# A minibinder against a bacterial protein tyrosine phosphatase

The starting design is a 76-residue minibinder that lays its first helix across a bacterial protein tyrosine phosphatase. All structures and binding effects described here are computed, and none is measured.

Target sequence: MCFRYLYKFKRLISFQGDMEAIKVLFICMGNICRSPTAHGVFREMVKAKGFQHSIHVDSAGTHAYHIGKSPDPRSVQAAHERGIDLHDLKARQLDDYDFEEFDYLLVADKDNYYLTLESCPKEHRHKIKFILDFATRTSLKEVPDPYYGQGNGFERVLDLIEDACEGLMLELEEKLTR

Starting binder: MLLRTQFDVDNFANSPEQINRLRRHFHHYRWAYLDEGGSEEGFYDAFIRHMSRLTGQSEDTIKYFYSVFKKEYPDV

A model of the two together, with the target as the first chain:
């Protein structure tokens, strides 16, 4: 009977692999355009810099419209053209567990901000910031919703998100190498 | 407590922010509605009912908001 050896083996693997990661959650309305784009961009950046075991990335929506669905095909296409794969991502709604678990709660716009703030326990509200707070090449405060925009709305969103993710990565690198 | 999805009846028509908020709900709901097999013929009534339930505002109030939104964005 190998139950004891299997149990001890699982405990040893979990203990040796148990690292306290910085946890980052990107939040928008539906979790199909802006937040999955940020999720994919930052996940790839974290991996490229070798921090995939020290930084955990996720995304969620303030509303339940699209739970279980893939990102908007236009977001998927725009990211794909930059070598970023969003196909594995599925929409979910923000919940109470997220406020405790994540270190960064990064919202796309002020509607996302106030809805997140309203649901967030007081002791965790300091975690809520705008995605573009980390951007260095724009004065914009909010990531525009590309869904009803004209022309290159999805490309513009992607540009803004890449800028913000670069700034965020620099901040997290400093924290992790201190 | 006033939820962030509620709309100010008296100032809606003069608030681009609120009109755009309704526009975002319209696009997200329409996508989900059609994806689940909803018909174009039934969309209007379904959307009004949905927004009334979401905001707690009457369907007549939502119909007013919808008319303002569609006047501003007739091609969506």
């Amino acid at each position: 009977m190998c139950f004891r050896y299997l149990y001890k083996f699982k405990r040893l693997i979990s203990f040796q692999g148990d690292m306290e990661a910085i946890k980052v959650l990107f939040i928008c309305m539906g979790n199909i355009c802006r937040s999955p784009t940020a999720h994919g961009v930052f996940r790839e950046m974290v991996k490229a810099k070798g921090f995939q075991h020290s930084i955990h990335v996720d995304s969620a929506g303030t509303h339940a419209y699209h739970i279980g669905k893939s990102p908007d095909p236009r977001s998927v296409q725009a990211a794909h053209e930059r070598g970023i794969d969003l196909h594995d991502l599925k929409a979910r709604q923000l919940d109470d567990y997220d406020f405790e678990e994540f270190d960064y709660l990064l919202v796309a716009d002020k509607d996302n901000y106030y809805l997140t703030l309203e649901s967030c326990p007081k002791e965790h509200r300091h975690k809520i910031k705008f995605i573009l707070d980390f951007a260095t090449r724009t004065s914009l405060k909010e990531v525009p919703d590309p869904y009803y925009g004209q022309g290159n709305g999805f490309e513009r969103v992607l540009d803004l998100i890449e800028d913000a993710c670069e700034g965020l990565m620099l901040e997290l690198e400093e924290k992790l190498t201190r | 407590m006033l939820l962030r999805t509620q709309f100010d009846v008296d100032n809606f028509a003069n608030s681009p922010e609120q009109i755009n908020r309704l526009r975002r709900h319209f696009h997200h709901y329409r996508w989900a509605y059609l994806d689940e097999g909803g018909s174009e013929e039934g969309f209007y009534d379904a959307f009004i009912r949905h927004m009334s339930r979401l905001t707690g505002q009457s369907e007549d109030t939502i119909k007013y908001f919808y008319s303002v939104f569609k006047k501003e964005y007739p091609d969506v």

In the middle of that helix, His25 and His28 rest on target Met29 and hydrogen-bond to target Tyr65 and His66, respectively. Binder Tyr29 and His50, the latter from the second helix, also meet target Tyr65, while binder Arg23, His27 and Trp31 lie along target Tyr147 and Tyr148. Salt bridges flank this center: binder Glu17 pairs with target Lys110, binder Arg21 and Arg24 with target Asp111, and binder Asp35 with target Lys69. In the binder's N-terminal loop, Arg4 leans on target Leu115.

Each variant is made from, and compared with, the best design so far, called the template.

## The first helix and its surroundings

Changing Glu17 to Lys and Arg24 to Tyr makes the modelled interaction weaker. The edits remove the charges that pair with target Lys110 and Asp111, which may explain the loss. The variant cannot be placed reliably on the target, so its new contacts are unknown.

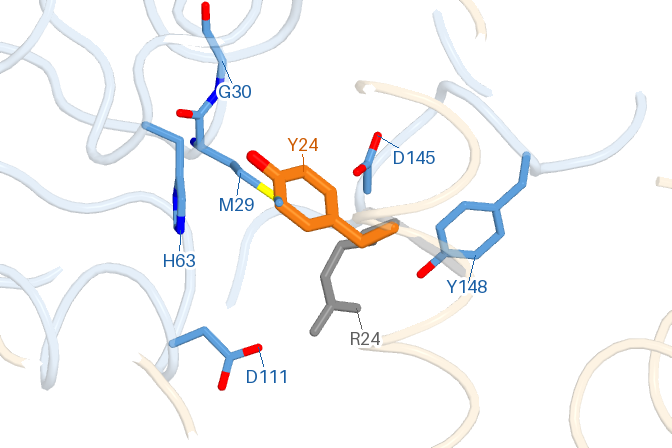
Arg24 to Tyr is overlaid on the template's pose near target Met29, Asp111 and Tyr148, with the old side chain gray, the new one orange and target residues blue. In every panel, a dashed line is a polar contact in that particular model; some don't hold up in repeat predictions, and the text doesn't count them.

Leu3 to Phe with Glu17 to Ser gives a much poorer predicted binder, with no dependable placement. Binder Leu3 has no regular partner in the template, so suspicion falls on position 17, where a short, neutral serine cannot form the salt bridge to target Lys110.

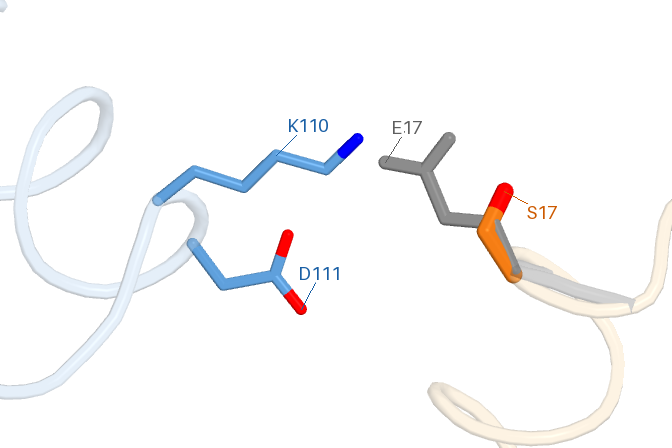
Glu17 to Ser is overlaid on the template's pose beside target Lys110 and Asp111.

Gly42 to Asp with Asp75 to Asn is computed to be strongly unfavorable. Neither original residue, one in the second helix and one in the C-terminal loop, holds a steady contact with the target, and the variant's position is uncertain. The contacts do not explain this result.

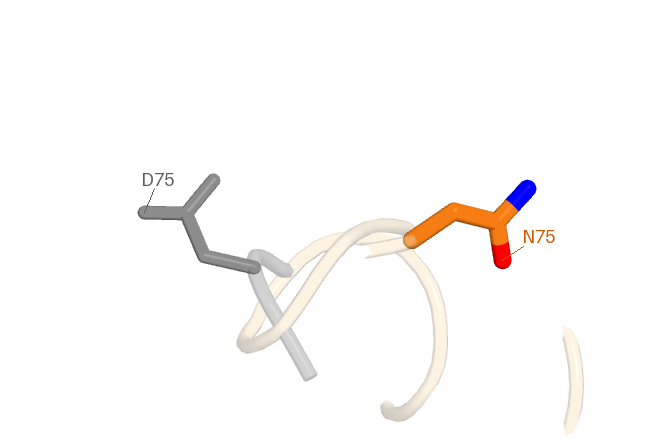
Asp75 to Asn is overlaid on the template's pose, with no target residue near enough to draw.

With Glu17 to Trp and Ala32 to Tyr, the modelled interaction gets much weaker, and no clear binding mode emerges. Tryptophan offers target Lys110 no opposite charge. Binder Ala32 only grazes target Tyr65, His66 and Lys69, but a tyrosine ring may need more room than that spot allows.

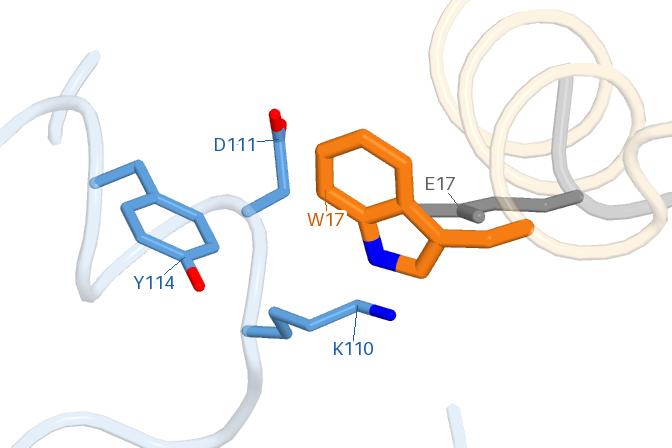
Glu17 to Trp is shown with target Lys110, Asp111 and Tyr114.

His27 to Trp with His28 to Leu is predicted to be harmful. In the template, His27 lies against target Tyr147 and Tyr148, and His28 touches target Met29, Ile32 and Tyr65 while bonding to His66. Leucine's side chain cannot make that hydrogen bond, and tryptophan adds bulk. Either could matter, but the new arrangement is too uncertain to tell.

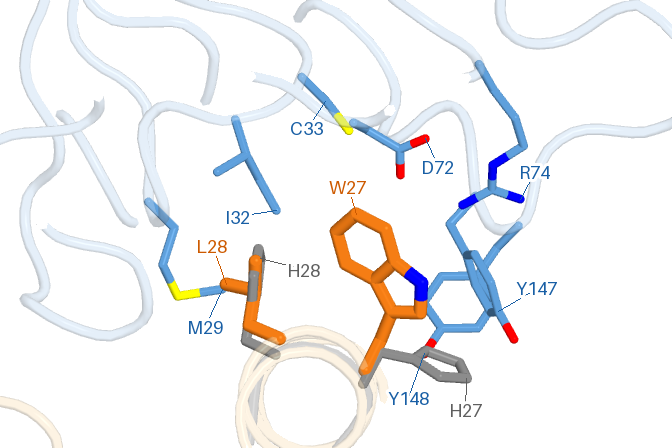
His27 to Trp and His28 to Leu appear with target Met29, Ile32, Tyr147 and Tyr148.

Pairing Glu17 to Lys with Tyr29 to Leu yields a much poorer predicted binder, whose placement is unresolved. In the old arrangement, the lysine would face the like charge of target Lys110, and target Tyr65 would lose an aromatic neighbor.

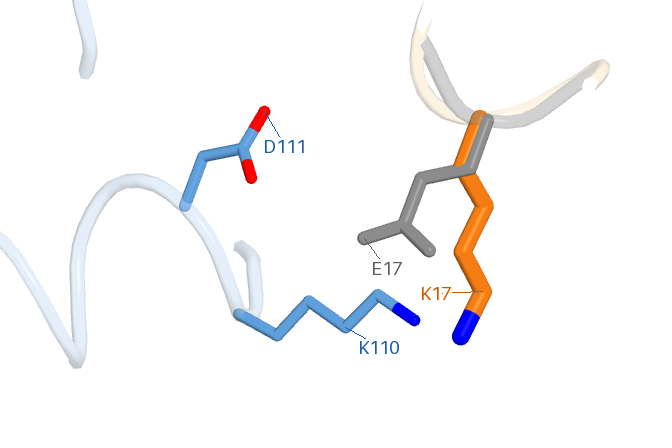
Glu17 to Lys is superimposed on the template's pose near target Lys110 and Asp111.

Leu3 to Val with Glu17 to Lys is computed to be strongly unfavorable, again without a trustworthy pose. The charge reversal has now fared badly with three different companions. This suggests that target Lys110 prefers an acidic partner, although the reversal has not been tested alone.

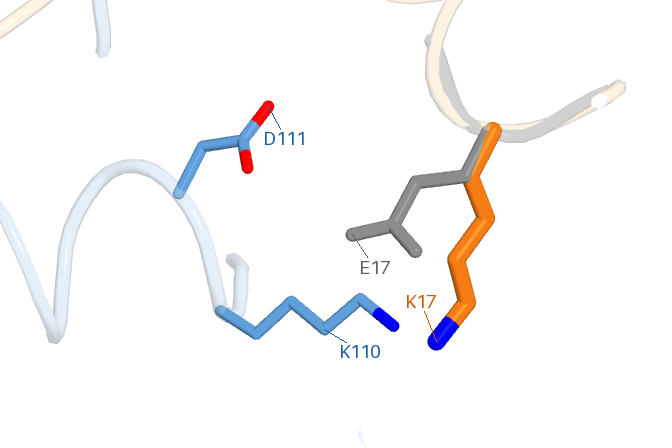
Target Lys110 and Asp111 are drawn beside Glu17 to Lys, overlaid on the template's pose.

After Arg23 to Lys and His28 to Asn, the modelled interaction gets much weaker. Binder Arg23 hydrogen-bonds to the backbone of target Tyr148; lysine keeps the charge but has a different reach and bonding geometry. Asparagine is polar but lacks the ring that His28 sets against target Met29 and Tyr65. Without a reliable pose, both remain possible causes.

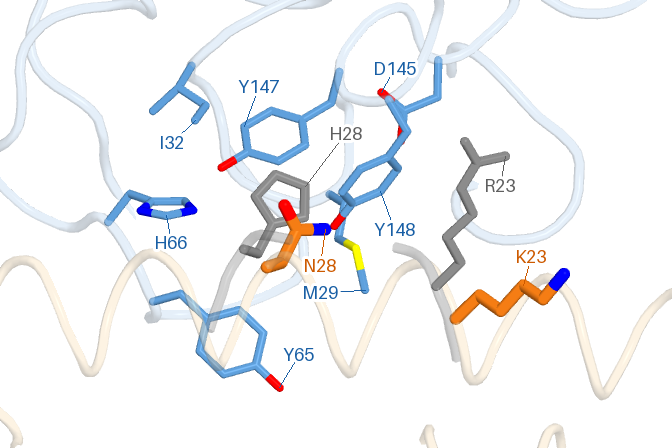
Arg23 to Lys and His28 to Asn are shown with target Met29, Tyr65, His66 and Tyr148.

Thr5 to Leu with His28 to Lys is predicted to be very harmful, and leaves the binder's position in doubt. Binder Thr5 merely brushes target His63, so the likelier cost is trading the well-surrounded His28 ring for a flexible, charged chain.

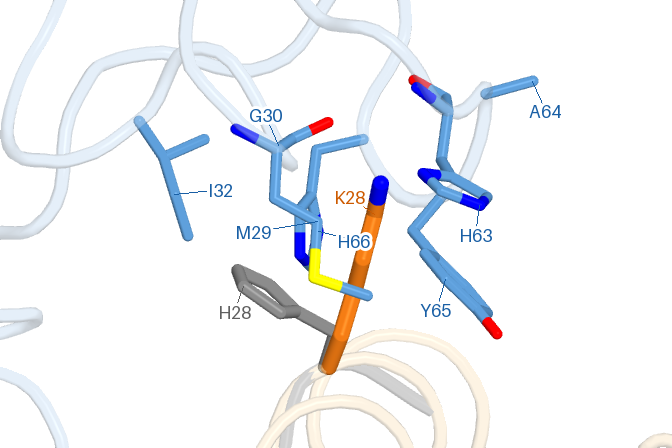
His28 to Lys is overlaid on the template's pose among target Met29, Ile32, Tyr65 and His66.

## The N-terminal loop and helix positions 17 to 24

Arg4 to Tyr with Arg23 to Met gives a better predicted binder. Where Arg4 touched only target Leu115, Tyr4 lies against target Asp111, Tyr114 and Leu115, hydrogen-bonds to Asp111, and bonds through its backbone to target Glu118. A ring tipped with a hydroxyl suits this partly nonpolar, partly acidic patch.

Binder Met23 stays against target Tyr148 but loses the hydrogen bond to its backbone. Binder Arg24 and Trp31 also lose contact with target Asp145 and Pro73, respectively. The new contacts center on the tyrosine, but the two effects are not separated. Both edits enter the template.

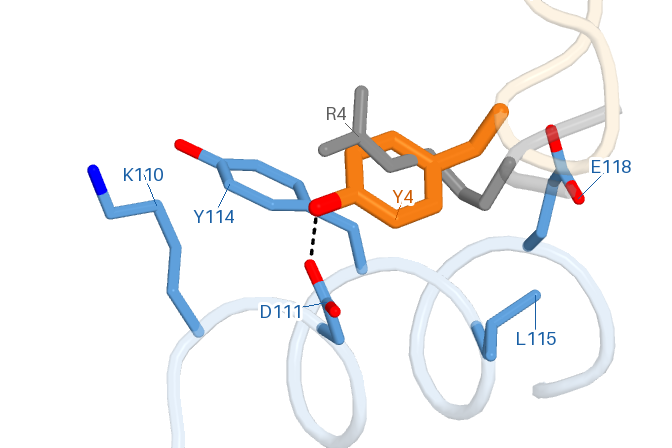
Arg4 to Tyr is shown with target Asp111, Tyr114, Leu115 and Glu118.

With Leu2 to Tyr and Thr5 to Asp, the modelled interaction gets much stronger. Leu2 had no steady partner, and Thr5 only skimmed the target. Now Tyr2 hydrogen-bonds to the backbone of target Thr62 and rests on target Leu115 and Glu118, while Asp5 touches and hydrogen-bonds to target His63. The backbone of binder Leu3 also gains a bond to target Glu118. Together, the edits appear to fasten the loop across two parts of the target, and both are kept.

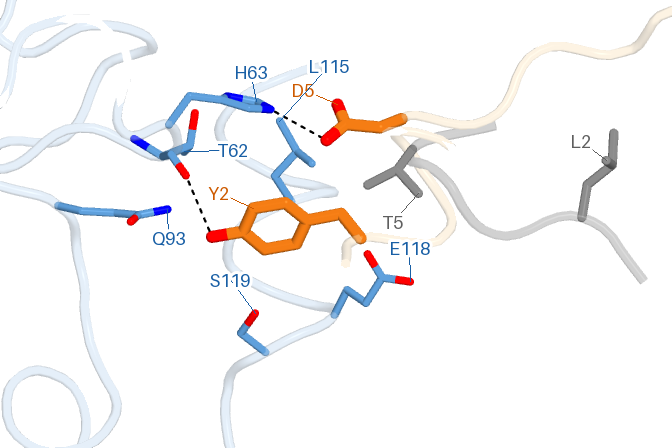
Leu2 to Tyr and Thr5 to Asp appear near target Thr62, His63, Leu115 and Glu118, with the old binder laid onto the new pose.

Leu3 to Tyr with Glu17 to Ala is computed to be strongly unfavorable. Tyr3 hardly reaches target Glu118, losing the packing and backbone bond that leucine had, and Ala17 gives up the salt bridge to target Lys110. Target His63 gains packing from binder Leu54 but loses it from binder Asp5. Either edit could be responsible.

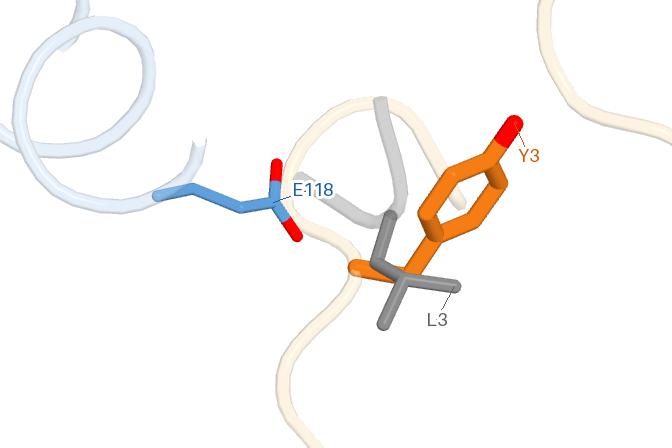
Leu3 to Tyr is shown beside target Glu118.

Met23 to Arg with Arg24 to Asn is predicted to be helpful. The restored Arg23 lies on target Tyr148 without regaining its original hydrogen bond. Asn24 keeps the contact with target Met29 and exchanges the salt bridge to target Asp111 for a hydrogen bond to Tyr148, suggesting that a short amide fits here. Elsewhere, binder Tyr2 settles against target Thr62, and binder Glu36 pairs with target Lys69. This variant becomes the template.

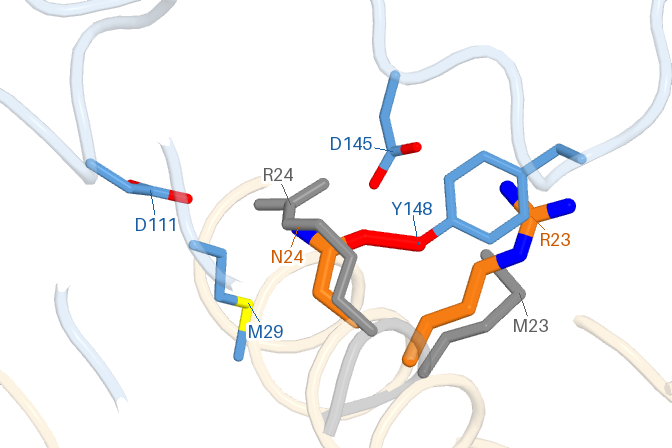
Met23 to Arg and Arg24 to Asn are shown with target Met29, Asp111, Asp145 and Tyr148.

## Loop positions 3 to 5

Leu3 to Gln with Asp5 to Asn produces a much poorer predicted binder. Position 3 loses its backbone bond to target Glu118, and position 5 leaves target His63. Binder Tyr2 and Glu36 also part from target Glu118 and Lys69, respectively, although binder Arg21 gains a salt bridge to target Asp111. Asparagine is nearly the shape of aspartate, so the charge may matter, or leucine may help set the loop's conformation.

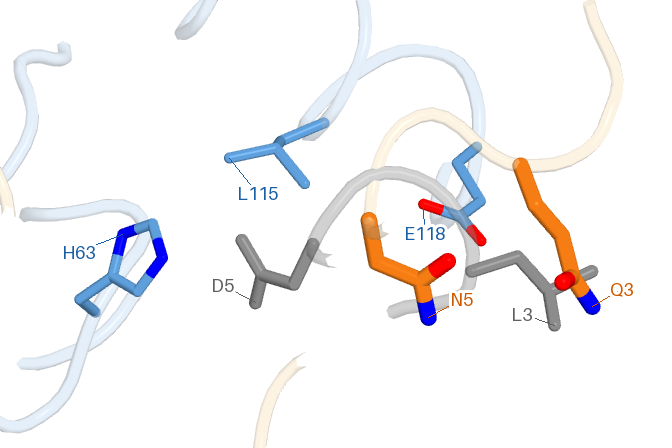
Leu3 to Gln and Asp5 to Asn appear with target His63, Leu115 and Glu118.

Tyr4 to Arg with Tyr29 to Phe makes the modelled interaction much weaker. Phe29 still meets target Tyr65, but Arg4 retains only the backbone bond to target Glu118, and binder Tyr2 lets go of target Thr62 and His63. Binder Arg21 again pairs with target Asp111, apparently without compensating. The ring at position 4 may help position its neighbors.

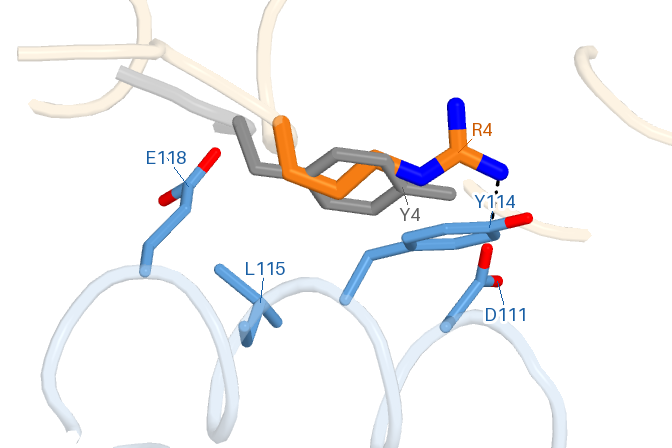
Tyr4 to Arg is shown with target Asp111, Tyr114, Leu115 and Glu118.

Tyr4 to His with Asn24 to Met is predicted to be very harmful. His4 makes no lasting contact, and binder Tyr2 again leaves target Thr62 and His63, so a smaller ring seems an inadequate substitute. Met24 touches target Met29 and Tyr65 but lacks the hydrogen bond to target Tyr148, which may add to the loss.

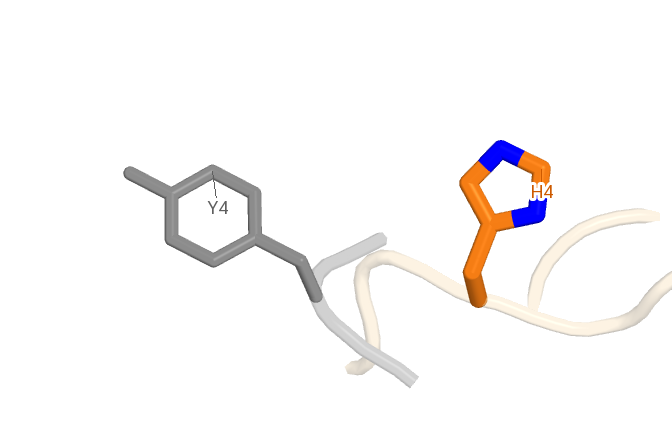
Tyr4 to His is shown with the old binder laid onto the new pose and no target residue close enough to draw.

Tyr4 to Val with Glu36 to Gln is computed to be strongly unfavorable. Valine, short and without a hydroxyl, only grazes target Leu115 and Glu118, while neutral Gln36 loses the salt bridge to target Lys69. Binder Arg21 gains its bridge to target Asp111, but binder Tyr2 once more detaches from target Thr62 and His63. That recurring loss suggests that Tyr2 depends on Tyr4.

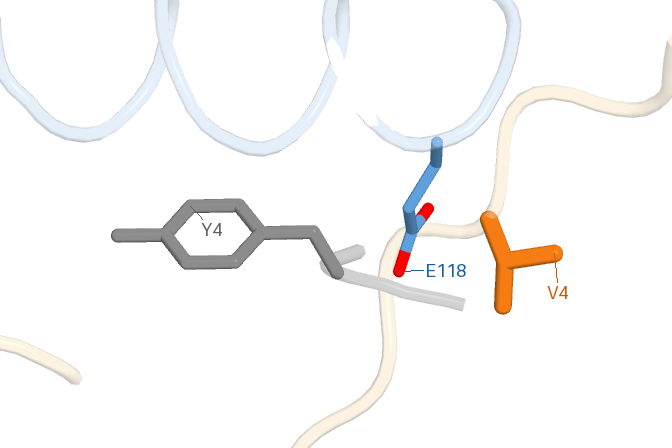
Tyr4 to Val appears beside target Glu118, with the old binder laid onto the new pose.

## The histidines of the first helix

With His25 to Val and His28 to Met, the modelled interaction gets much weaker. Both histidines combine packing on target Met29 with a hydrogen bond, to target Tyr65 and His66 respectively. Nonpolar replacements probably cannot do both jobs, though the variant's pose is too uncertain to show this.

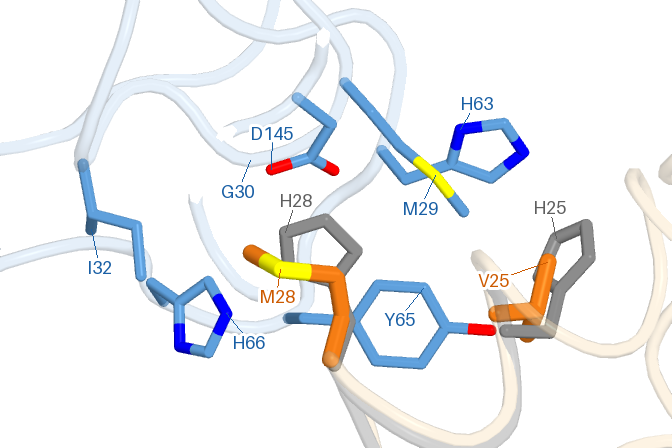
His25 to Val and His28 to Met are overlaid on the template's pose near target Met29, His63, Tyr65 and His66.

## The whole interface

The best design overall is the template that emerges from Met23 to Arg and Arg24 to Asn. It is a much better predicted binder than the start, from which it differs by Leu2 to Tyr, Arg4 to Tyr, Thr5 to Asp and Arg24 to Asn.

Final binder: MYLYDQFDVDNFANSPEQINRLRNHFHHYRWAYLDEGGSEEGFYDAFIRHMSRLTGQSEDTIKYFYSVFKKEYPDV

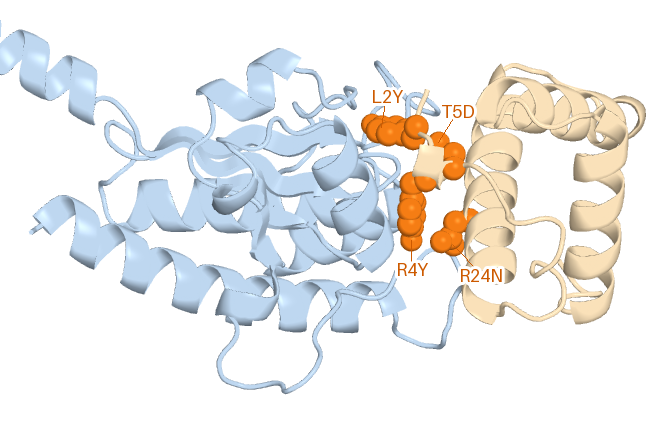
The final complex shows the target in pale blue and the binder in pale orange, with side chains that differ from the start as orange spheres.

Because the edits come in pairs, preferences at single positions are inferences. In the binder's loop, the predictions favor side chains that both pack and hydrogen-bond: Tyr2 reaching target Thr62, Tyr4 on target Asp111, Tyr114 and Leu115, and Asp5 at target His63. Between them, Leu3 offers its backbone to target Glu118.

Along the helix, they favor keeping His25 and His28 against target Met29, Tyr65 and His66, within an aromatic face that includes binder His27, Tyr29 and Trp31. They also favor a small amide at position 24 beside Arg23, an acid at 17 for target Lys110, and possibly another at 36 for target Lys69. The changes they discourage are neutralizing or reversing Glu17, replacing the central histidines, and disturbing binder positions 3 to 5 once the loop is seated.